# Antibody Fv swaps against a Streptomyces HicA family toxin

The target's only tyrosine sits on a strand beside a valine and an arginine, with acidic loops and helical stretches making up much of the surrounding site. The protein is a type II toxin-antitoxin system HicA family toxin from Streptomyces, possibly a single domain of it, and the binder is an antibody Fv. Every structure and outcome here is a computed prediction, with no affinity measurement behind it.

Target: MVGRELKPSEHPKKDVRHVLEKWASQGWVVRKEGHWGKLYCPCEGLCTAIPIAGSPQNEGAHARKVDRLASRCPLPPDAPNRSLTGRARD

Starting Fv: VH: EVQLVESGGGLVQPGGSLRLSCATSGFTLNDAHMSWVRQPPGKALEWLGFILAKLAGSTTEYSASVKGRFSISRDNSQSILYLQMNTLRAEDSATYYCARAKNLRMDYRYWGQGTSVTVSS VL: DIVMTQSPSSLAVSAGEKVTMSCKSSQSLGYGKYAPNYLAWYQQKPGQSPKLLIYWASTRESGVPDRFTGSGSGTDFTLTINGVQAEDLAVYYCKQSFESPTFGGGTKLELK

Backbone model:
Amino acid sequence: MVGRELKPSEHPKKDVRHVLEKWASQGWVVRKEGHWGKLYCPCEGLCTAIPIAGSPQNEGAHARKVDRLASRCPLPPDAPNRSLTGRARD
Amino acid sequence: EVQLVESGGGLVQPGGSLRLSCATSGFTLNDAHMSWVRQPPGKALEWLGFILAKLAGSTTEYSASVKGRFSISRDNSQSILYLQMNTLRAEDSATYYCARAKNLRMDYRYWGQGTSVTVSS
Amino acid sequence: DIVMTQSPSSLAVSAGEKVTMSCKSSQSLGYGKYAPNYLAWYQQKPGQSPKLLIYWASTRESGVPDRFTGSGSGTDFTLTINGVQAEDLAVYYCKQSFESPTFGGGTKLELK
């Protein structure tokens, strides 16, 4: 409803908090939306927004899905950890 | 080329209302995170609020100093961002800037030239 | 709101000198050890609109000369100009965006 920023620590599920902290460290932003929130990429052109469940049936599976979807985002050239999280992982 | 041009400033009495416009070009307004920032003469910059891109829900947020009195909207078809200012006070006298952020952390790469608002009886 | 305190309020230096200025926040501007610190520096020359210099504490905006360097983390941040030039006459503002943005009071740079 209200689109305020959410901190990763506000999520009730440990596995989800961990994945949100990972992507927040890459400049991603969580905002309140829908059931709980959405994770937005730091890209200037808005390329990736991932819905985050507040009470997922399987928090580990949800966290892995969030991580997988976020990993597909082409990071902007100025991302602070681009060399560690870039598209070419092997 | 990205351009932002504010207009609509002027003299207004306390308690009055004023609508500022920010004419934009060189980008699709619905795709941008836009803010209004003001600067009283000789003083620091003050963020007033933002409207996020449509893909981020067009979410608005306001500073405590203006919440409830000011509102931000946009008309994408005309490429105009608006600031509606109601219940104006002397401390609202400032140069008002529109700015486009490069990211959701409100890092403002593009700024307009500003428009002056004076609230005085 | 996060309060941003800049010091000094003004300083005067000769061209070619190294300048440092401080920005302190009332709380940490990062989510954790490796997260970006959401601190930006803006330059405002007389009669002009602000110009973004540095964001995420230390990332230079495109087109900004490398004599401008941002550093610091947590609550303590520094803008350094290594070899001040005449065109650097301006007021410099820091801004946090860890939450609803707030600006510091500015540091006015004057040349002797």
């Amino acid at each position: 409803m209200v689109g305020r920023e959410l901190k990763p620590s506000e999520h009730p599920k440990k596995d989800v908090r961990h994945v949100l902290e990972k992507w927040a460290s890459q400049g991603w932003v969580v905002r309140k939306e829908g059931h709980w929130g959405k994770l937005y990429c730091p890209c200037e052109g808005l390329c990736t927004a991932i819905p985050i469940a507040g009470s997922p049936q399987n928090e580990g599976a949800h966290a892995r899905k969030v991580d997988r979807l976020a990993s597909r985002c082409p990071l902007p050239p100025d991302a602070p950890n681009r060399s560690l999280t870039g598209r070419a992982r092997d | 080329e990205v351009q932002l041009v504010e207009s609509g400033g002027g003299l207004v009495q306390p308690g009055g209302s004023l609508r500022l416009s920010c004419a934009t070009s060189g980008f699709t307004l619905n795709d941008a995170h836009m803010s209004w920032v003001r600067q009283p003469p000789g003083k620091a910059l003050e963020w007033l609020g933002f409207i996020l891109a449509k893909l981020a829900g067009s979410t608005t947020e306001y500073s405590a100093s203006v919440k409830g009195r000011f509102s931000i909207s946009r008309d994408n078809s005309q490429s105009i961002l608006y600031l509606q200012m109601n219940t104006l006070r002397a401390e609202d006298s400032a140069t008002y800037y529109c700015a486009r952020a490069k990211n959701l952390r409100m890092d403002y790469r593009y700024w307009g030239q500003g428009t002056s608002v004076t609230v005085s009886s | 709101d996060i309060v941003m305190t800049q010091s000094p309020s003004s300083l005067a230096v000769s061209a070619g000198e190294k300048v440092t200025m401080s920005c302190k926040s009332s709380q940490s501007l990062g989510y954790g050890k490796y997260a970006p610190n959401y601190l930006a520096w803006y330059q405002q020359k007389p009669g002009q609109s602000p110009k973004l210099l540095i964001y995420w504490a230390s990332t230079r905006e495109s087109g900004v000369p490398d004599r401008f360097t941002g550093s610091g983390s947590g609550t303590d941040f520094t803008l350094t100009i290594n070899g001040v030039q005449a065109e650097d006459l301006a007021v410099y503002y820091c801004k946090q965006s860890f939450e609803s943005p707030t600006f510091g009071g500015g540091t006015k740079l004057e040349l002797k």

Binder residues are marked HC (heavy chain) or LC (light chain), and unmarked residues belong to the target. Numbering runs sequentially along each chain and follows no antibody scheme. Each candidate is built from, and compared with, the working design, meaning the best one so far.

## HC R105F

With HC R105F, predicted affinity falls sharply. In the working design, HC Arg105 of CDR-H3 forms a salt bridge with Glu5, near the target's N-terminus. Phenylalanine cannot pair with a carboxylate, and the candidate cannot be placed reliably on the target. The lost charge is a likely cause, though the rigid ring may also fit poorly. The arginine stays.

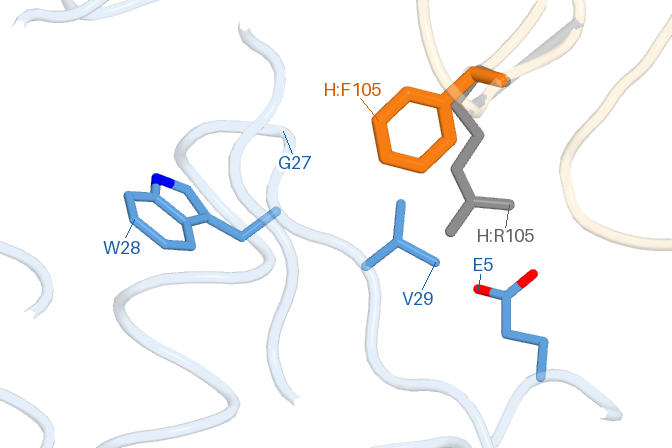
HC R105F is overlaid on the earlier design's pose, with the old side chain gray, the new one orange, and target Glu5, Gly27, Trp28 and Val29 blue. These views use one predicted model apiece and draw its polar contacts as dashes; a bond that most other predictions lack is treated as absent in the text.

## HC H33N

HC H33N leaves predicted affinity about level. The CDR-H1 histidine rests against Leu46, while the smaller asparagine only grazes it. Elsewhere, LC Trp56 gains contact with Gly27 and LC Ala35 loses Ser25. Close packing from this position appears dispensable, but the swap brings no benefit and is dropped.

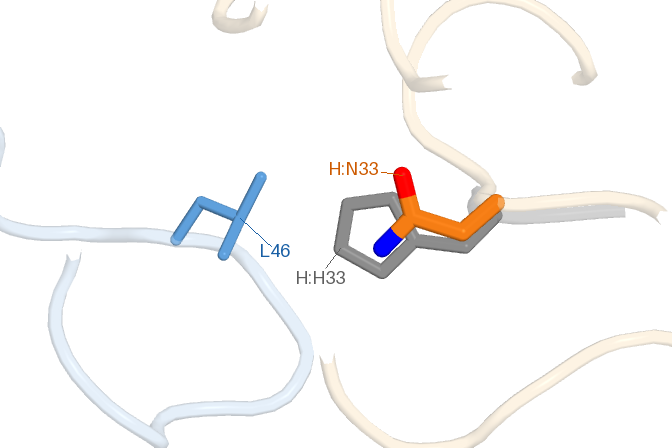
HC H33N is shown beside target Leu46.

## HC F50Y

Predicted affinity falls with HC F50Y. The CDR-H2 phenylalanine lies against Arg31, whereas the tyrosine candidate has no dependable modelled placement. The only chemical difference is a hydroxyl, which may lack room or a hydrogen-bond partner here. HC Phe50 is retained.

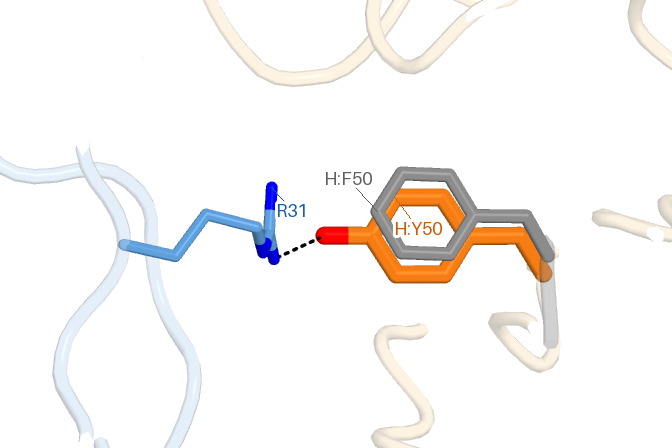
HC F50Y is shown with target Arg31.

## LC T59D

LC T59D lowers predicted affinity. This CDR-L2 threonine has no lasting contact with the target, and the aspartate version yields no trustworthy complex, so contacts offer no explanation. One possibility is repulsion between the added negative charge and nearby Asp78. The swap is discarded.

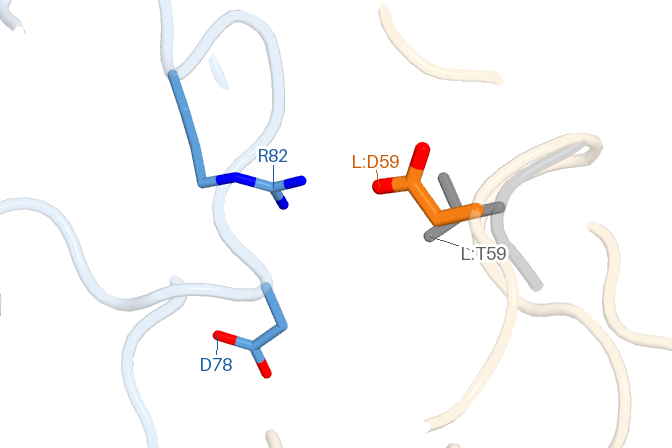
LC T59D is shown with target Asp78 and Arg82.

## LC T59Q

For LC T59Q, predicted affinity is essentially unchanged. Glutamine reaches just far enough to brush Asp78, while LC Trp56 loses that residue and the salt bridge from HC Arg100 to Glu44 disappears. Tolerance of a neutral amide fits the idea that aspartate's charge is the trouble at this position. The threonine remains.

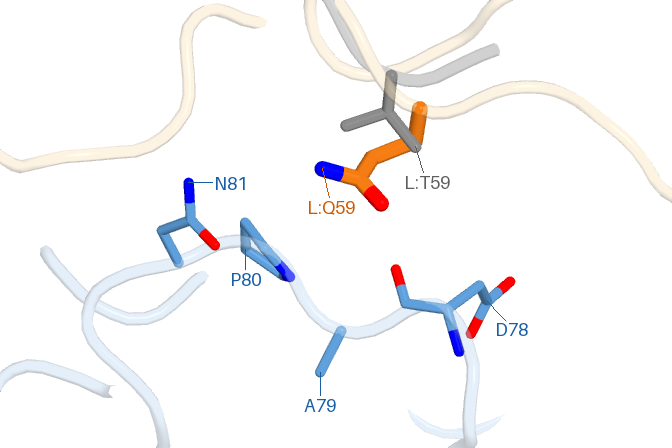
LC T59Q is shown with target Asp78, Ala79, Pro80 and Asn81.

## HC L104R

A steep fall in predicted affinity follows HC L104R. The CDR-H3 leucine nestles against Val29 and Tyr40 on the target's strands, and with arginine no convincing binding arrangement emerges. A charged group is probably costly to bury on this largely nonpolar patch, especially with the positive Arg31 close by. The working design keeps leucine.

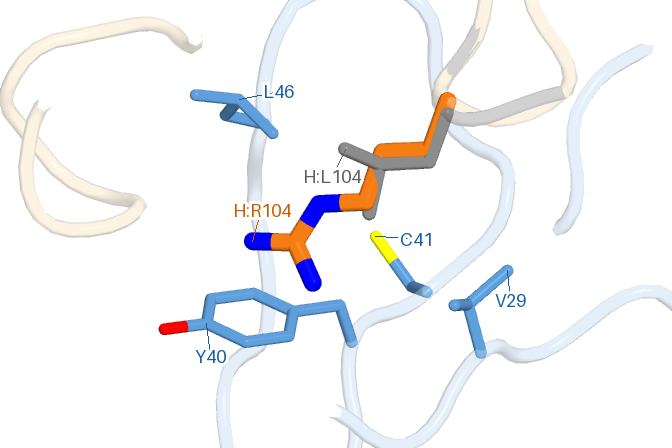
HC L104R is overlaid on the earlier design's pose, with target Val29, Tyr40, Cys41 and Leu46.

## HC L104F

Predicted affinity holds steady with HC L104F. The ring preserves leucine's contacts with Val29 and Tyr40 and extends to Arg31 and Leu46. HC His33 loses Leu46, however, and LC Tyr34 gains a backbone hydrogen bond to Asn81. The patch seems to accept either hydrophobic side chain without rewarding the wider coverage, and the swap is not adopted.

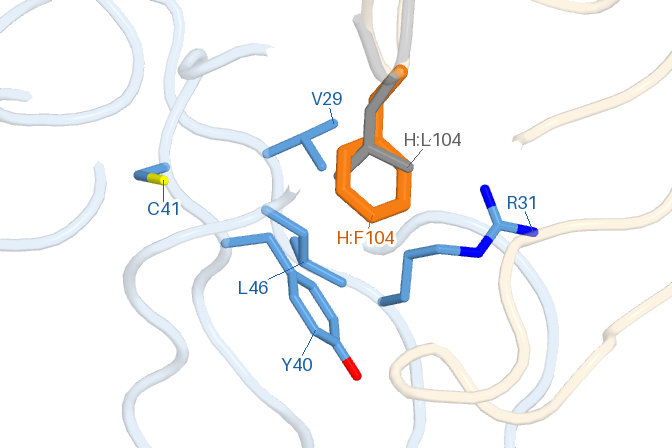
HC L104F is shown with target Val29, Arg31, Tyr40, Cys41 and Leu46.

## HC L55I/L104F

Combining HC L55I/L104F makes little difference to predicted affinity. In CDR-H2, HC Leu55 only skims Tyr40 and Leu46, whereas isoleucine settles against Leu46. HC Phe104 again spans Val29, Arg31, Tyr40 and Leu46. Meanwhile LC Ala35 loses Ser25 and LC Trp56 loses Asp78, which may offset the added packing. Neither swap is carried forward.

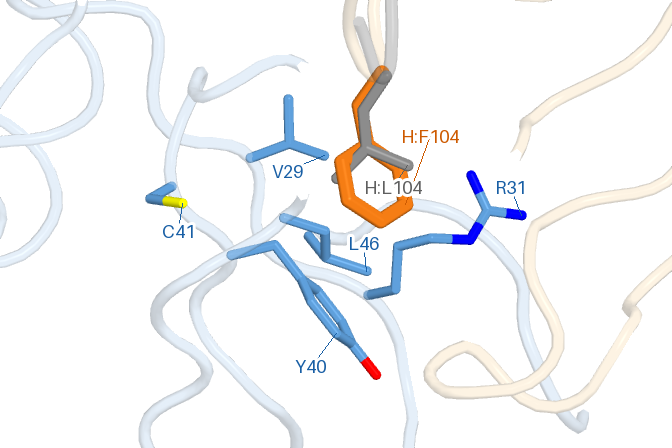
HC L104F is shown in the double swap, with target Val29, Arg31, Tyr40, Cys41 and Leu46.

## HC L55K/LC P101I

Predicted affinity rises with HC L55K/LC P101I. Where leucine made only glancing contact, HC Lys55 lies along Leu46 and hydrogen-bonds to the Gly45 backbone. Lysine suits such a loop because its carbon chain can cover a nonpolar surface while its amine reaches a carbonyl. LC Tyr34 also gains a backbone hydrogen bond to Asn81.

LC position 101, in CDR-L3, makes no persistent target contact as either proline or isoleucine. Replacing a proline could still alter the loop, so the gain cannot be assigned to one swap. Both enter the working design.

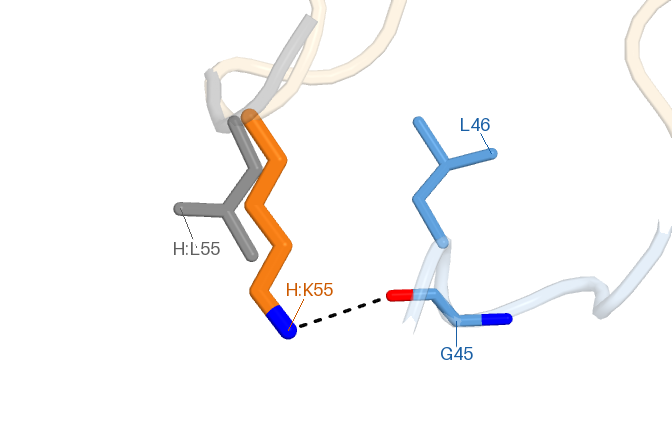
HC L55K is shown with target Gly45 and Leu46.

## HC F50D/K102R

HC F50D/K102R brings a large fall in predicted affinity. HC Phe50 by now touches Arg31 only lightly, and aspartate forms no stable target contact despite its complementary charge. In CDR-H3, HC Arg102 keeps lysine's salt bridge to Asp78. HC Thr59 gains Val2, but HC Lys55 no longer lies against Leu46, and LC Trp56 loses Asp78.

Given the result for F50Y, the loss of phenylalanine is a reasonable suspect, although K102R is not tested alone. Both swaps are rejected.

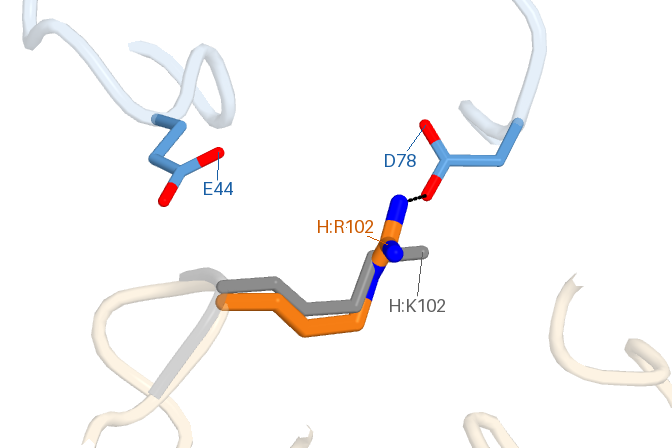
HC K102R is shown with target Glu44 and Asp78.

## HC A101I

Predicted affinity drops heavily with HC A101I. The CDR-H3 alanine has only a faint contact with Glu44, and the isoleucine candidate finds no reliable binding position. Its neighbours HC Arg100 and HC Lys102 form salt bridges in the starting complex, so a bulky, branched side chain might distort the loop that presents them. Alanine stays.

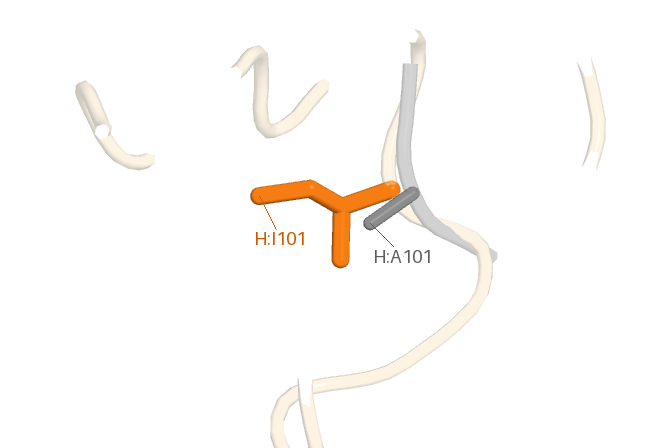
HC A101I is shown with no target residue near enough to be drawn.

## LC Y38E

Predicted affinity hardly moves with LC Y38E. At this stage the CDR-L1 tyrosine only brushes Ala24, Gly27 and Trp28, and glutamate keeps a slight touch on Ala24.

Other contacts reshuffle. HC Thr59 trades packing against Gly3 for a hydrogen bond to the Val2 backbone, and HC Arg105 gains Val29 but approaches the like-charged Lys7. LC Tyr34 loses its bond to Asn81, and LC Pro36 loses Pro80. These changes appear to balance, and the tyrosine is kept.

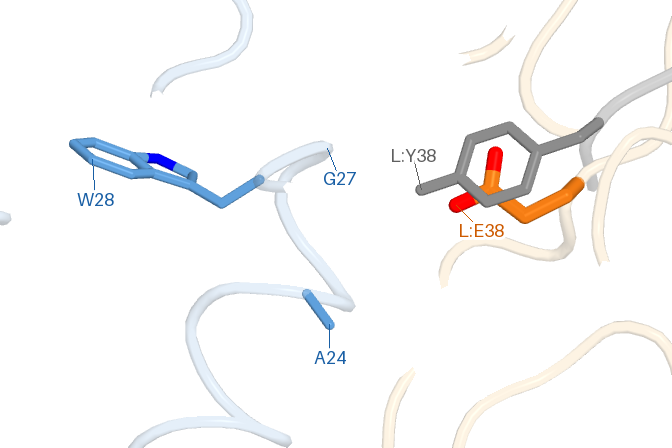
LC Y38E is shown with target Ala24, Gly27 and Trp28.

## LC P36V

LC P36V raises predicted affinity. The CDR-L1 proline sits against Ser25 and Pro80. Valine keeps both, adds Gln26, and forms a backbone-to-backbone hydrogen bond with Ser25. Proline has no amide hydrogen, so replacing it plausibly frees the main chain to bond with the end of this target helix.

LC Tyr38 also closes on Gly27 and hydrogen-bonds to its backbone, and HC Arg105 gains Val29, while the bond from LC Tyr34 to Asn81 is lost. Valine joins the working design.

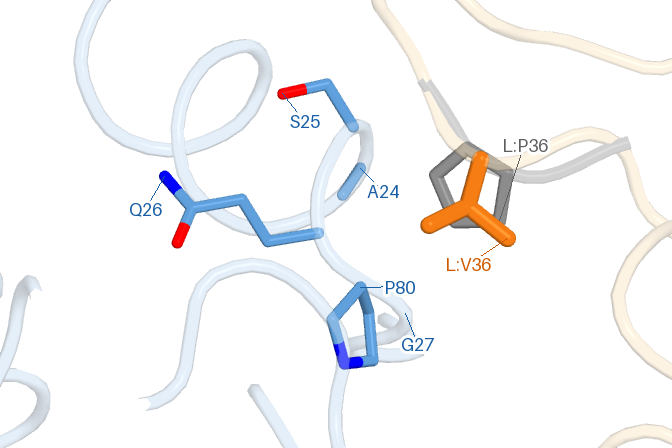
LC P36V is shown with target Ala24, Ser25, Gln26, Gly27 and Pro80.

## LC Y38F

With LC Y38F, predicted affinity stays much the same. The tyrosine now hydrogen-bonds to the backbones of Ala24 and Gly27, and phenylalanine gives up those bonds while keeping the ring against Gly27. The hydroxyl seems to add little overall, perhaps because water serves those backbone groups equally well. The working design is unchanged.

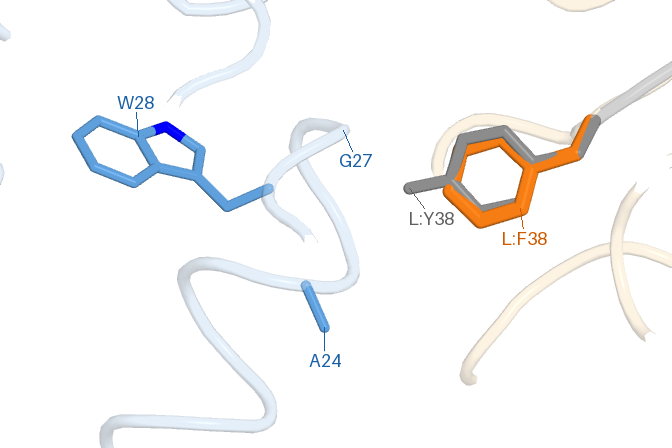
LC Y38F is shown with target Ala24, Gly27 and Trp28.

## LC A35S

A rise in predicted affinity accompanies LC A35S. Alanine and serine both contact Ser25 from CDR-L1, and the new hydroxyl makes no hydrogen bond to the target. Elsewhere, LC Phe98 gains a backbone hydrogen bond to Lys7, and LC Val36 loses its packing against Ser25. The local contact does not explain the gain, which may reflect a small shift in how the light chain sits. Serine is carried forward.

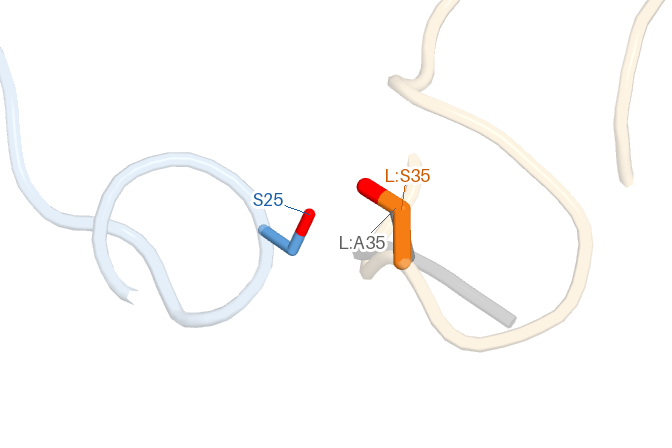
LC A35S is shown beside target Ser25.

## LC Y38F/S100G

LC Y38F/S100G leaves predicted affinity roughly where it is. Phenylalanine again stays against Gly27 without tyrosine's hydrogen bonds to Ala24 and Gly27. LC position 100, in CDR-L3, has no consistent target contact as serine or glycine. Both swaps appear tolerated, and neither is kept.

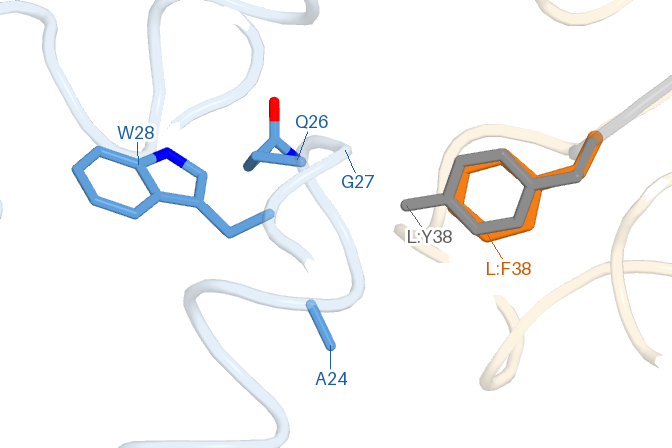
LC Y38F is shown in the double swap, with target Ala24, Gln26, Gly27 and Trp28.

## The resulting design

The best design overall carries HC L55K and LC A35S/P36V/P101I. Its predicted affinity is far above that of the starting Fv, and its interface is modelled with confidence.

Final Fv: VH: EVQLVESGGGLVQPGGSLRLSCATSGFTLNDAHMSWVRQPPGKALEWLGFILAKKAGSTTEYSASVKGRFSISRDNSQSILYLQMNTLRAEDSATYYCARAKNLRMDYRYWGQGTSVTVSS VL: DIVMTQSPSSLAVSAGEKVTMSCKSSQSLGYGKYSVNYLAWYQQKPGQSPKLLIYWASTRESGVPDRFTGSGSGTDFTLTINGVQAEDLAVYYCKQSFESITFGGGTKLELK

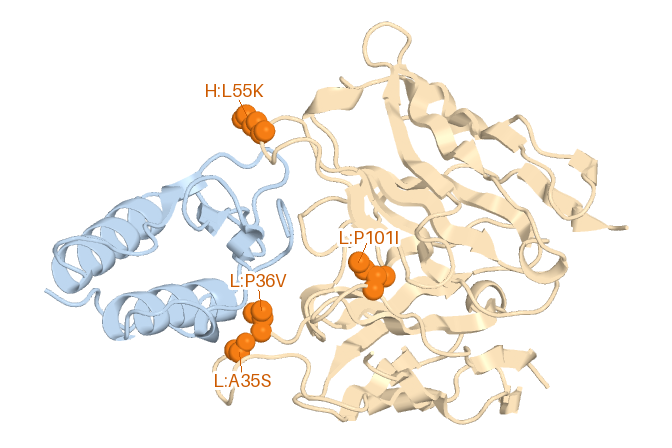
The final complex shows the target in pale blue and the binder in pale orange, with side chains that differ from the start as orange spheres.

## What this target wants from a binder

The predictions favor a hydrophobic side chain, leucine or phenylalanine, at HC 104 over Val29 and Tyr40, with positive residues facing the acidic loops. HC Arg105 pairs with Glu5, HC Arg100 with Glu44 and HC Lys102 with Asp78, although only the first is tested by removing its charge. In the other direction, HC Glu61 pairs with Arg31 and LC Glu99 with Lys7.

The modelled gains come around the target's exposed backbone. They favor valine over proline at LC 36, a small polar serine at LC 35, and lysine at HC 55 beside Gly45 and Leu46, the last supported only together with LC Ile101. Aromatic LC Tyr31, LC Tyr55 and LC Trp56 cover the surfaces near Lys7, Asp78 and Pro80, but their necessity is untested. LC Tyr38 and HC His33 tolerate the replacements tried.

The predictions argue against arginine at HC 104, phenylalanine at HC 105, bulk at HC 101, a negative charge at LC 59, and replacing HC Phe50, even with tyrosine. Extra hydrophobic contact around Tyr40 and Leu46 does not by itself raise predicted affinity.